# Nanobody variants against a phenylalanine–tRNA ligase domain

The target is the FDX-ACB domain of the phenylalanine–tRNA ligase beta subunit from Symbiobacterium thermophilum.

Target sequence: PRFPAVTRDVAVVVDLDLTAHRLETAIREAGGDLLEEVRLFDVYQGERVAEGRRSLAYRLVYRAADRTLTDEELEPVHNRVREALKALGAELR

Starting nanobody, numbered sequentially rather than by an antibody scheme: QLQLVESGGGLVQAGGSMRLSCAASRNTSLDLVGWHRQAPGKQRELVAKIYDGVITYADSVKGRFTISRDNTKNTVYLQMNSLKVEDTAVYYCAAFSFATGKEYWGQGTQVTVSS

In silico complex, binder last:
């Protein structure tokens, strides 16, 4: 039996030399054990994004094996993900 | 707590070379690592950073400085060639750990380039 998941989407603008896979790896490391799934679902490169950069959107699925997650528990974990992305130079949207 | 320790600084003649090293005091994964510098009267600026083989250099050091890391030793190096007087600064090692969400800084090492 599985407890409910909590889903969060993040969108970032990054330089082209940072691949989606490298960003996913950083997200997984920062999210740790509660982060069950990371899925890239949108990629955009066009006039609304600076040249040499692109926008990537990820869907993050968080779940605890033994309880229903509260927002208070999740917030610091998700913030760690946001901070990892910022450290890589990502502009969060 | 984890600390970063720089070594290798000192006095060098313009045109010369110097290698800086930065080692972690404990075996903690250092995901994003880099070097910054602060010259007298100026703000601290990025010199070089590396994440999973992706390297960024400041324009002022491209072609002269090389960052590298030895993952087996948790050590980061900055090879500085063709040094100029304007490279004189305190050089800081910095790292970010994705798992802890924390940023770590060394205490700095002085590099002085004489003409």
């Amino acid at each position: 039996p599985r407890f409910p998941a909590v889903t969060r989407d993040v969108a970032v603008v990054v330089d082209l030399d940072l691949t989606a896979h490298r960003l996913e790896t950083a997200i997984r490391e920062a999210g740790g054990d509660l982060l069950e799934e990371v899925r890239l679902f949108d990629v955009y490169q066009g006039e609304r994004v600076a040249e040499g950069r692109r926008s990537l959107a990820y869907r993050l699925v968080y779940r605890a094996a033994d309880r229903t997650l509260t927002d208070e528990e999740l917030e610091p974990v998700h913030n760690r993900v946001r901070e990892a992305l910022k450290a890589l130079g990502a502009e969060l949207r | 707590q984890l600390q970063l320790v720089e070594s290798g600084g000192g006095l060098v003649q313009a045109g010369g070379s110097m290698r800086l090293s930065c080692a972690a005091s404990r075996n903690t994964s250092l995901d994003l690592v880099g070097w910054h510098r602060q010259a007298p009267g100026k703000q601290r600026e990025l010199v070089a950073k590396i994440y999973d083989g992706v390297i960024t250099y400041a324009d002022s050091v491209k072609g002269r400085f090389t960052i590298s890391r030895d993952n087996t030793k948790n050590t980061v190096y900055l090879q500085m060639n063709s040094l100029k007087v304007e490279d004189t600064a305190v050089y800081y090692c910095a790292a970010f750990s994705f798992a802890t969400g924390k940023e770590y800084w060394g205490q700095g090492t002085q590099v002085t380039v004489s003409s």

All structures and binding outcomes here are computational predictions, and none has been measured.

## CDR2 and CDR1

The binder's Asp52 lies against target Arg22, forming a salt bridge and a backbone hydrogen bond. What does p.Asp52Leu do?

Prediction: The variant is predicted to bind far worse, so the starting design remains the template. No reliable pose emerges, suggesting that this starting interface depends on the charge pair.

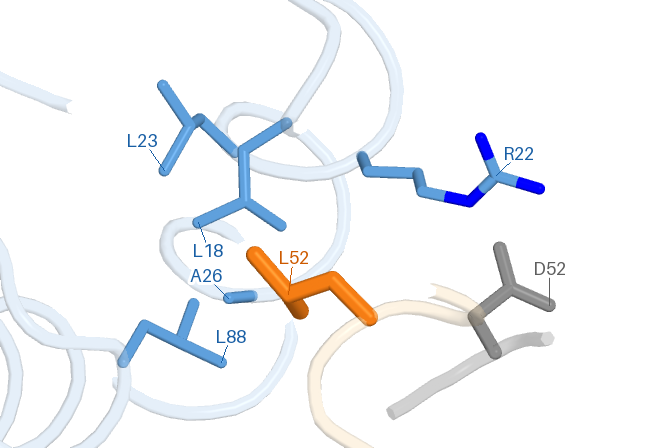
Here p.Asp52Leu is overlaid on the earlier pose near target Arg22 and Leu88, with the old side chain gray, the new one orange and target residues blue. The close-ups each come from a single predicted structure, whose polar contacts are dashed; some don't hold up in repeat predictions, and the text doesn't count them.

The binder's Leu32 rests on target Ala87. What if p.Leu32Asp accompanies p.Asp52Ile, which replaces the partner of target Arg22?

Prediction: Predicted affinity decreases. The nanobody docks differently, with Asp32 pairing with target Arg48 and Ile52 grazing target Val13, Glu91 and Leu92. Relocating the negative charge may favor this poorer arrangement.

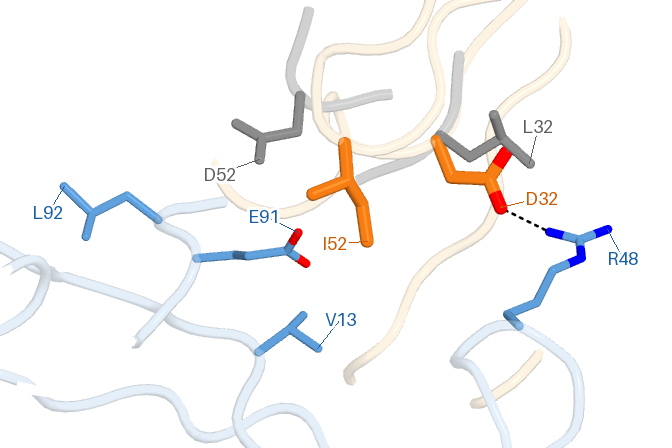
The old binder is overlaid on the new pose, showing p.Leu32Asp and p.Asp52Ile near target Val13, Arg48, Glu91 and Leu92.

## CDR3 and the neighboring loops

The binder's Ala99 only brushes target Glu29 and Arg80. How does p.Ala99Arg fare?

Prediction: It is predicted to stabilize the complex, and this variant becomes the template. Arg99 forms a salt bridge with target Glu29, while binder Asp31 no longer sits near that like charge. Binder Lys49 and Val54 gain contacts with target Ala87 and Asp17, respectively. Better charge matching probably helps in this setting.

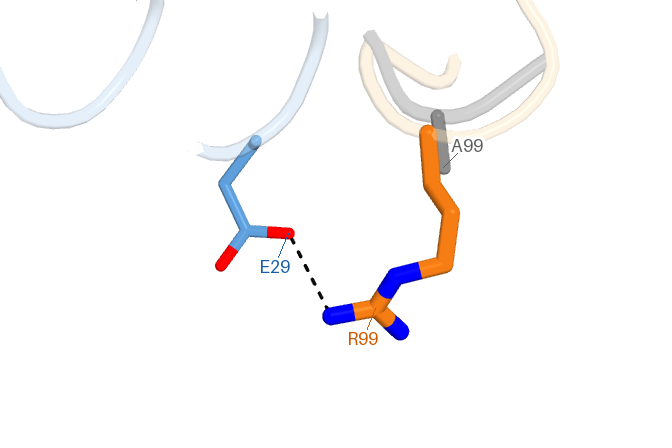
The mutation p.Ala99Arg is shown with target Glu29.

Neither Asp31 nor Ile55 of the binder touches the target steadily. What follows from p.Asp31Phe with p.Ile55Lys?

Prediction: Predicted affinity increases greatly, and both mutations enter the template. Neither new residue makes steady contact, but the pose shifts. Binder Tyr51 trades target Leu18 for Ala87, binder Asp52 and Val54 reach target Leu88, and binder Leu32 and Lys49 release target Ala87. The benefit seems indirect and cannot be assigned to either mutation.

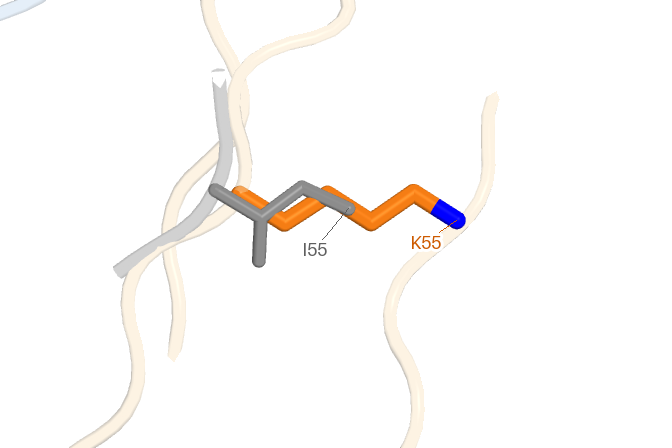
The site of p.Ile55Lys is shown with the old binder overlaid on the new pose and no target residue nearby.

Binder Asp52 now holds target Arg22 and Leu88. Binder Arg99 contacts target Glu29, Gly32, Asp33 and Arg80, the last also grazed by binder Gly101. What happens with p.Asp52Tyr, p.Arg99Lys and p.Gly101Asp?

Prediction: This variant is predicted to bind worse. In a different pose, Tyr52 meets target Arg80, Glu83 and Ala84, Lys99 meets target Arg22 and Leu88, and Asp101 also lies against Arg22. The loops roughly exchange partners, apparently for a poorer fit.

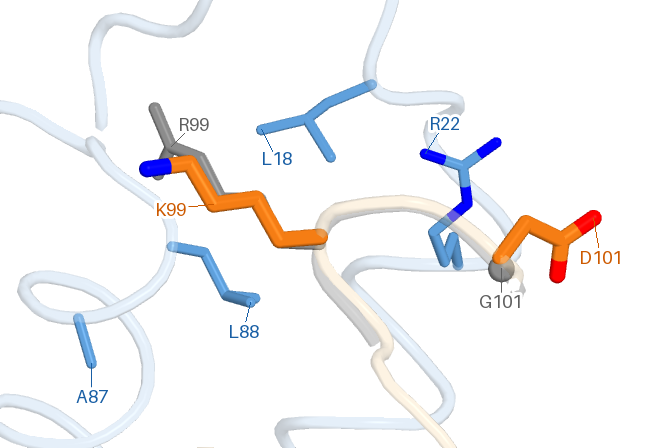
The old binder is overlaid on the new pose, showing p.Arg99Lys and p.Gly101Asp near target Arg22 and Leu88.

Binder Val54 leans on target Leu88, while binder Thr100 and Gly101 skim target Arg80. What about p.Val54Ile, p.Thr100Asp and p.Gly101Gln together?

Prediction: Predicted affinity decreases sharply. With no dependable pose, contacts cannot show which mutation is responsible.

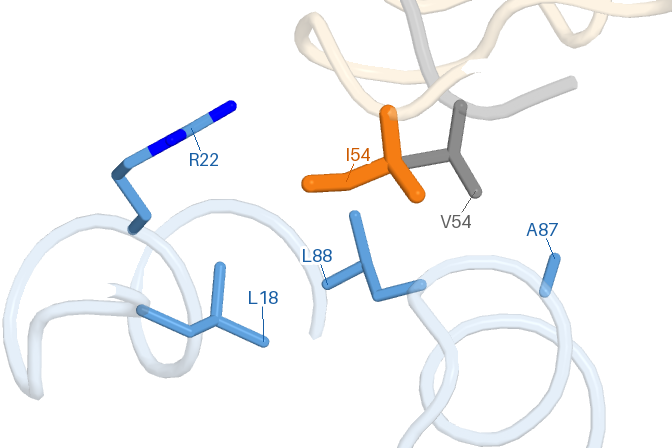
The mutation p.Val54Ile is shown near target Leu18, Arg22, Ala87 and Leu88.

## The loops facing the target's helices

Binder Thr28 has no steady contact, Asp52 pairs with target Arg22, and binder Phe96 lies against target Arg80. How do p.Thr28Ile, p.Asp52Leu and p.Phe96Tyr fare?

Prediction: The variant is predicted to bind better and becomes the template. Leu52 keeps the backbone hydrogen bond to target Arg22 and nestles among Arg22, Thr25, Ala26 and Leu88. Ile28 makes no steady contact, and Tyr96 scarcely reaches target Arg80. Nonpolar packing may replace the salt bridge in this pose, although no mutation is isolated. The same leucine fares badly in the starting design, so context evidently matters.

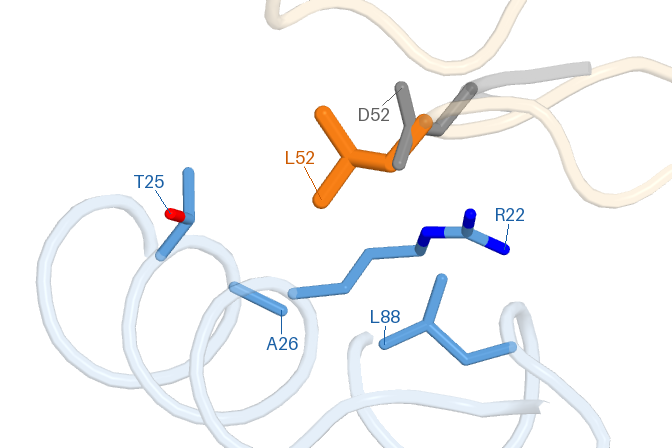
The mutation p.Asp52Leu is shown with target Arg22, Thr25, Ala26 and Leu88.

Binder Tyr51 covers target Ala26, Ala84, Ala87 and Leu88, and binder Arg99 pairs with target Glu29 and Asp33. What do p.Tyr51Val and p.Arg99Thr do?

Prediction: They are predicted to destabilize the complex severely, leaving no trustworthy pose. Lost aromatic packing is a plausible cause, perhaps compounded by the lost charge.

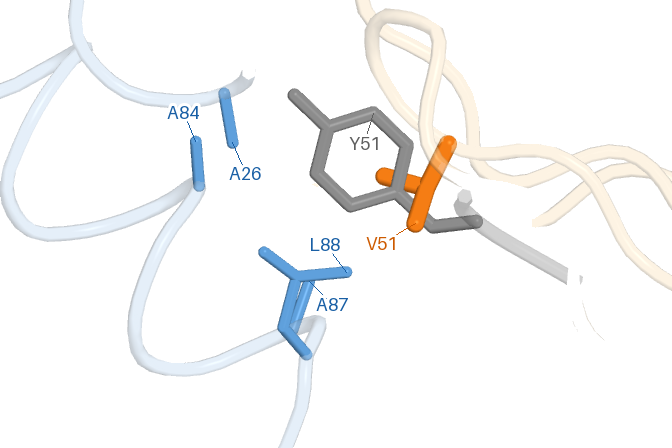
The mutation p.Tyr51Val is shown with target Ala26, Ala84, Ala87 and Leu88.

## The periphery

The binder's Lys102 has no steady partner on the target. Does reversing its charge with p.Lys102Glu matter?

Prediction: Predicted affinity is about the same, and the template stays. Glu102 also lacks a partner, which probably explains the indifference.

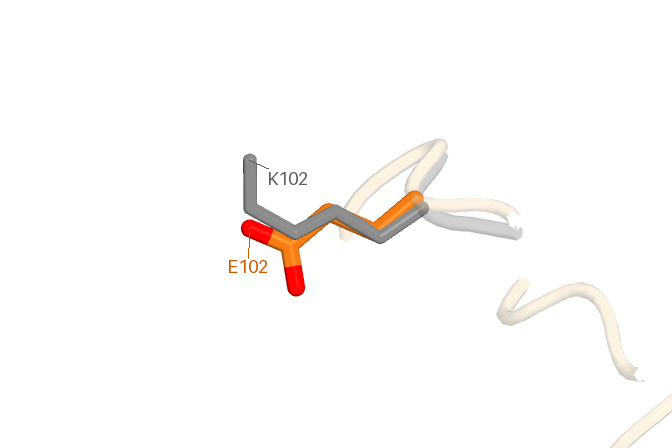
The site of p.Lys102Glu has no target residue close enough to draw.

Binder Lys55 makes no lasting target contact. What does trimming it with p.Lys55Ala do?

Prediction: Modelled binding hardly changes, and the template keeps lysine. Ala55 likewise makes no steady contact, so there is apparently little to lose.

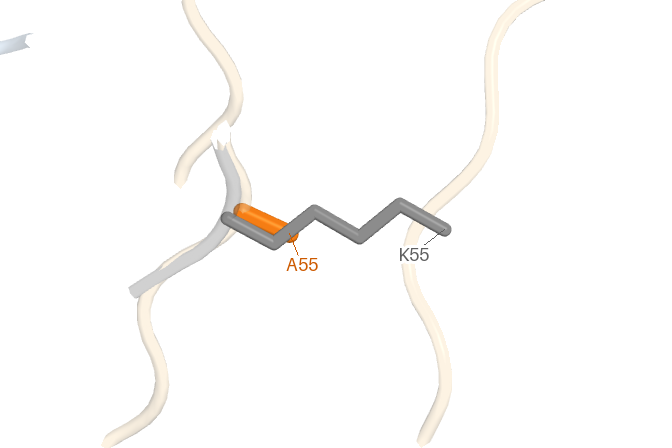
The site of p.Lys55Ala is shown without nearby target residues.

## The nonpolar patch

Binder Tyr51 covers the target's three alanines and Leu88, and binder Val54 shares that leucine. What comes of p.Tyr51Phe with p.Val54Ile?

Prediction: Predicted affinity holds level, and neither mutation is kept. Phe51 covers the same residues, while Ile54 adds target Leu18. The tyrosine hydroxyl appears dispensable.

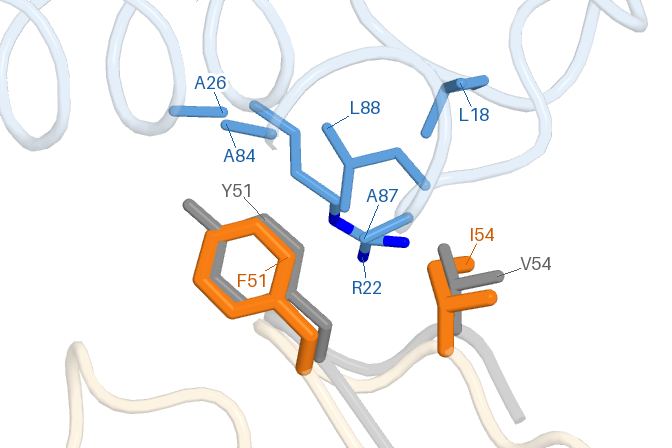
The mutations p.Tyr51Phe and p.Val54Ile are shown near target Leu18, Ala26, Ala84, Ala87 and Leu88.

What if p.Tyr51Val alone replaces the binder's ring over that same patch?

Prediction: The variant is predicted to bind far worse. Val51 reaches target Ala87 and Leu88 but not Ala26 or Ala84, and binder Phe98 loses target Ala87. Alanines project so little that a large side chain is probably needed to span them.

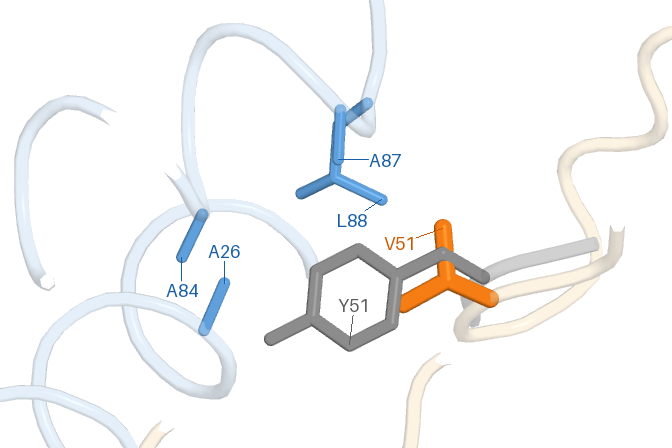
The single mutation p.Tyr51Val is shown against target Ala26, Ala84, Ala87 and Leu88.

Binder Leu52 sits among target Arg22, Thr25, Ala26 and Leu88, while binder Tyr96 grazes target Arg80. How do p.Leu52Val and p.Tyr96Thr fare?

Prediction: The pair is predicted to destabilize the complex. The pose changes, taking Val52 to target Ala30 and Arg80 and leaving Thr96 without steady contact. Either smaller side chain might fail to support the template's arrangement.

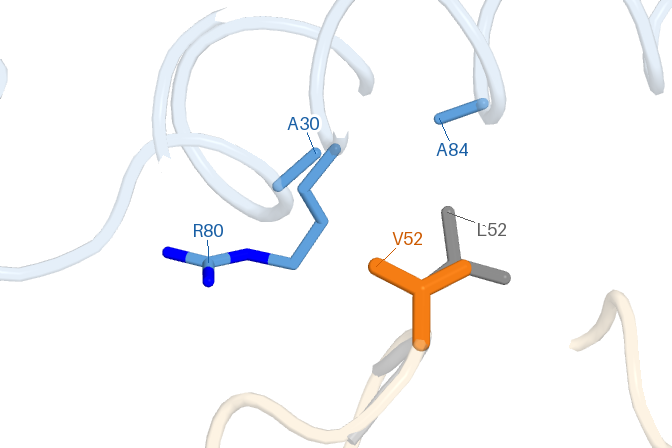
The old binder is overlaid on the new pose, showing p.Leu52Val near target Ala30, Arg80 and Ala84.

## Around target Glu29

Binder Arg99 forms salt bridges with target Glu29 and Asp33 and a backbone hydrogen bond to Arg80. What does p.Arg99Gly do?

Prediction: Predicted affinity is essentially unchanged, and the template keeps arginine. Target Glu29 now takes hydrogen bonds from binder Tyr51 and the backbones of Gly99 and Phe98. These may compensate for the salt bridges.

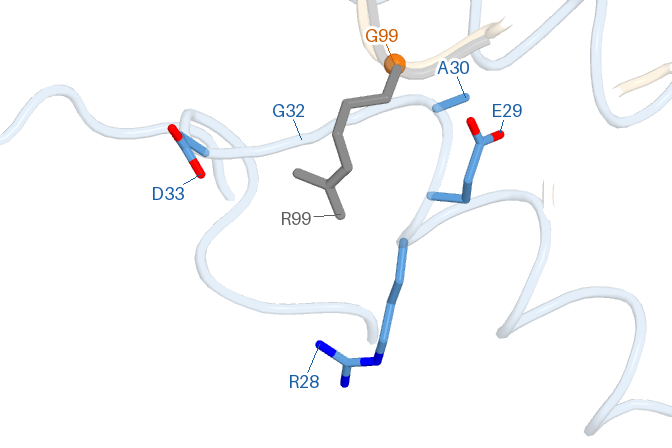
The mutation p.Arg99Gly is shown near target Glu29, Gly32 and Asp33.

Binder Leu30 rests against target Glu29, and binder Thr100 and Gly101 brush target Arg80. What about p.Leu30Asn, p.Thr100Gln and p.Gly101Gln?

Prediction: Predicted affinity decreases. Asn30 hydrogen-bonds to target Glu29 and Gln101 to target Arg80, while Gln100 has no steady partner. Binder Arg99 switches its backbone bond from target Arg80 to Glu29. The contacts do not clearly explain the loss, though the new bonds may not repay the cost of shedding water.

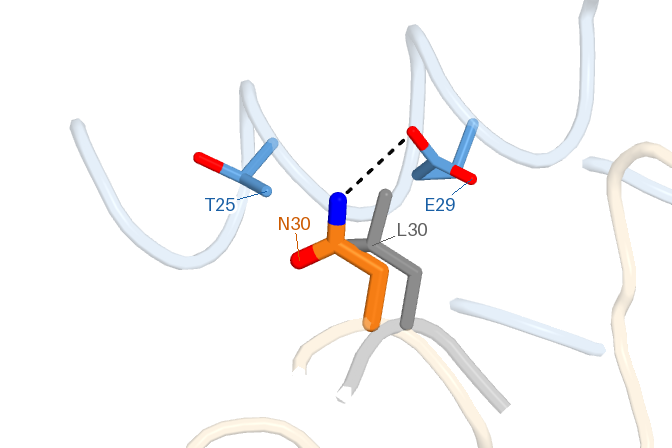
The mutation p.Leu30Asn is shown with target Thr25 and Glu29.

## The CDR2 turn and its flank

Binder Leu52 contacts target Arg22, Thr25, Ala26 and Leu88, and binder Gly53 just reaches that arginine. What follows from p.Leu52Asn with p.Gly53Glu?

Prediction: They are predicted to destabilize the complex greatly. Asn52 keeps the backbone bond and touches target Leu88 but loses the other packing. Glu53 only grazes target Arg22, and binder Arg99 loses its bridge to target Asp33. Reduced packing, strain from replacing glycine, or both could be responsible.

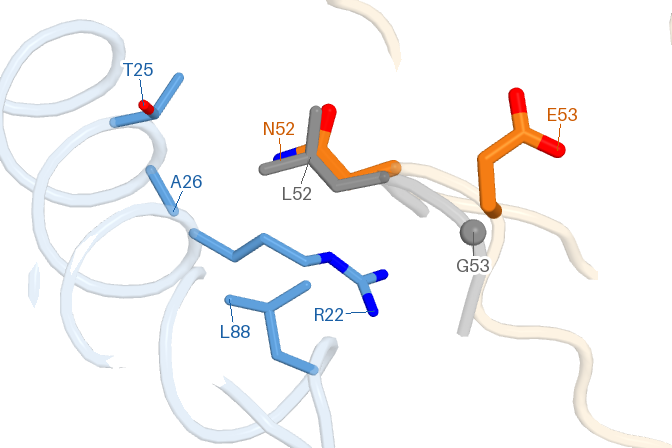
The mutations p.Leu52Asn and p.Gly53Glu are shown with target Arg22, Thr25, Ala26 and Leu88.

Binder Lys55 still has no steady target contact. What happens when p.Lys55Ile restores the starting residue?

Prediction: The variant is predicted to bind about equally well, and the template stands. Ile55 finds no steady partner either. This hints that the earlier paired gain owes more to p.Asp31Phe, although that mutation is never tested alone.

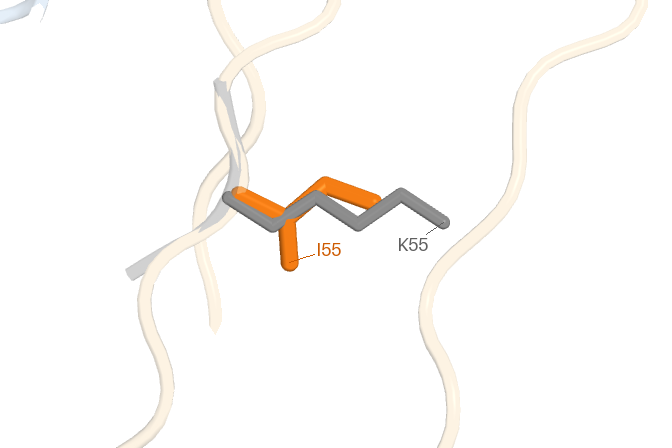
The site of p.Lys55Ile has no target residue within drawing range.

## The whole interface

The best design carries p.Thr28Ile, p.Asp31Phe, p.Asp52Leu, p.Ile55Lys, p.Phe96Tyr and p.Ala99Arg. It is predicted to bind far better than the start, with a confidently modelled interface.

Final sequence: QLQLVESGGGLVQAGGSMRLSCAASRNISLFLVGWHRQAPGKQRELVAKIYLGVKTYADSVKGRFTISRDNTKNTVYLQMNSLKVEDTAVYYCAAYSFRTGKEYWGQGTQVTVSS

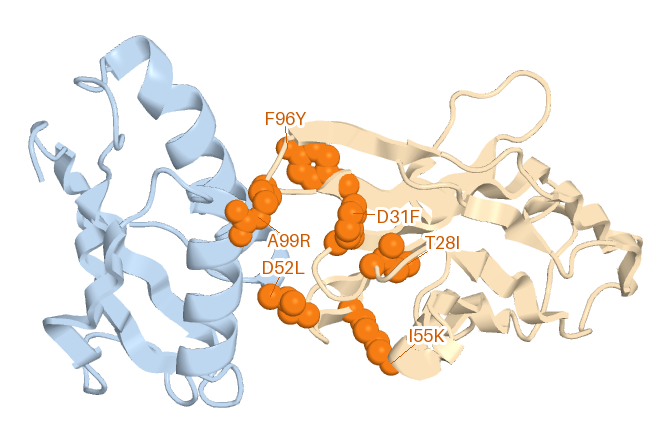
The final complex shows the target in pale blue, the binder in pale orange and side chains that differ from the start as orange spheres.

The predictions favor a binder that covers the nonpolar patch on the target's helices. Binder position 51 suits an aromatic ring, tyrosine or phenylalanine, spanning target Ala26, Ala84, Ala87 and Leu88. In the final pose, position 52 suits leucine, with its backbone bonded to target Arg22, whereas the starting design prefers aspartate. Binder Val54 adds packing against target Leu88. Binder Phe98, never varied, lies on target Ala30, Glu83, Ala84 and Ala87.

At the edge, binder Leu30 and Arg99 meet target Glu29. Arginine complements this acidic region, though glycine serves about as well in the final template, and binder positions 55 and 102 tolerate the changes tried. The predictions argue against shrinking position 51 to valine. Less certainly, because these mutations come in groups, they disfavor aspartate at 31, valine or asparagine at 52, and replacing binder Gly53 or Gly101.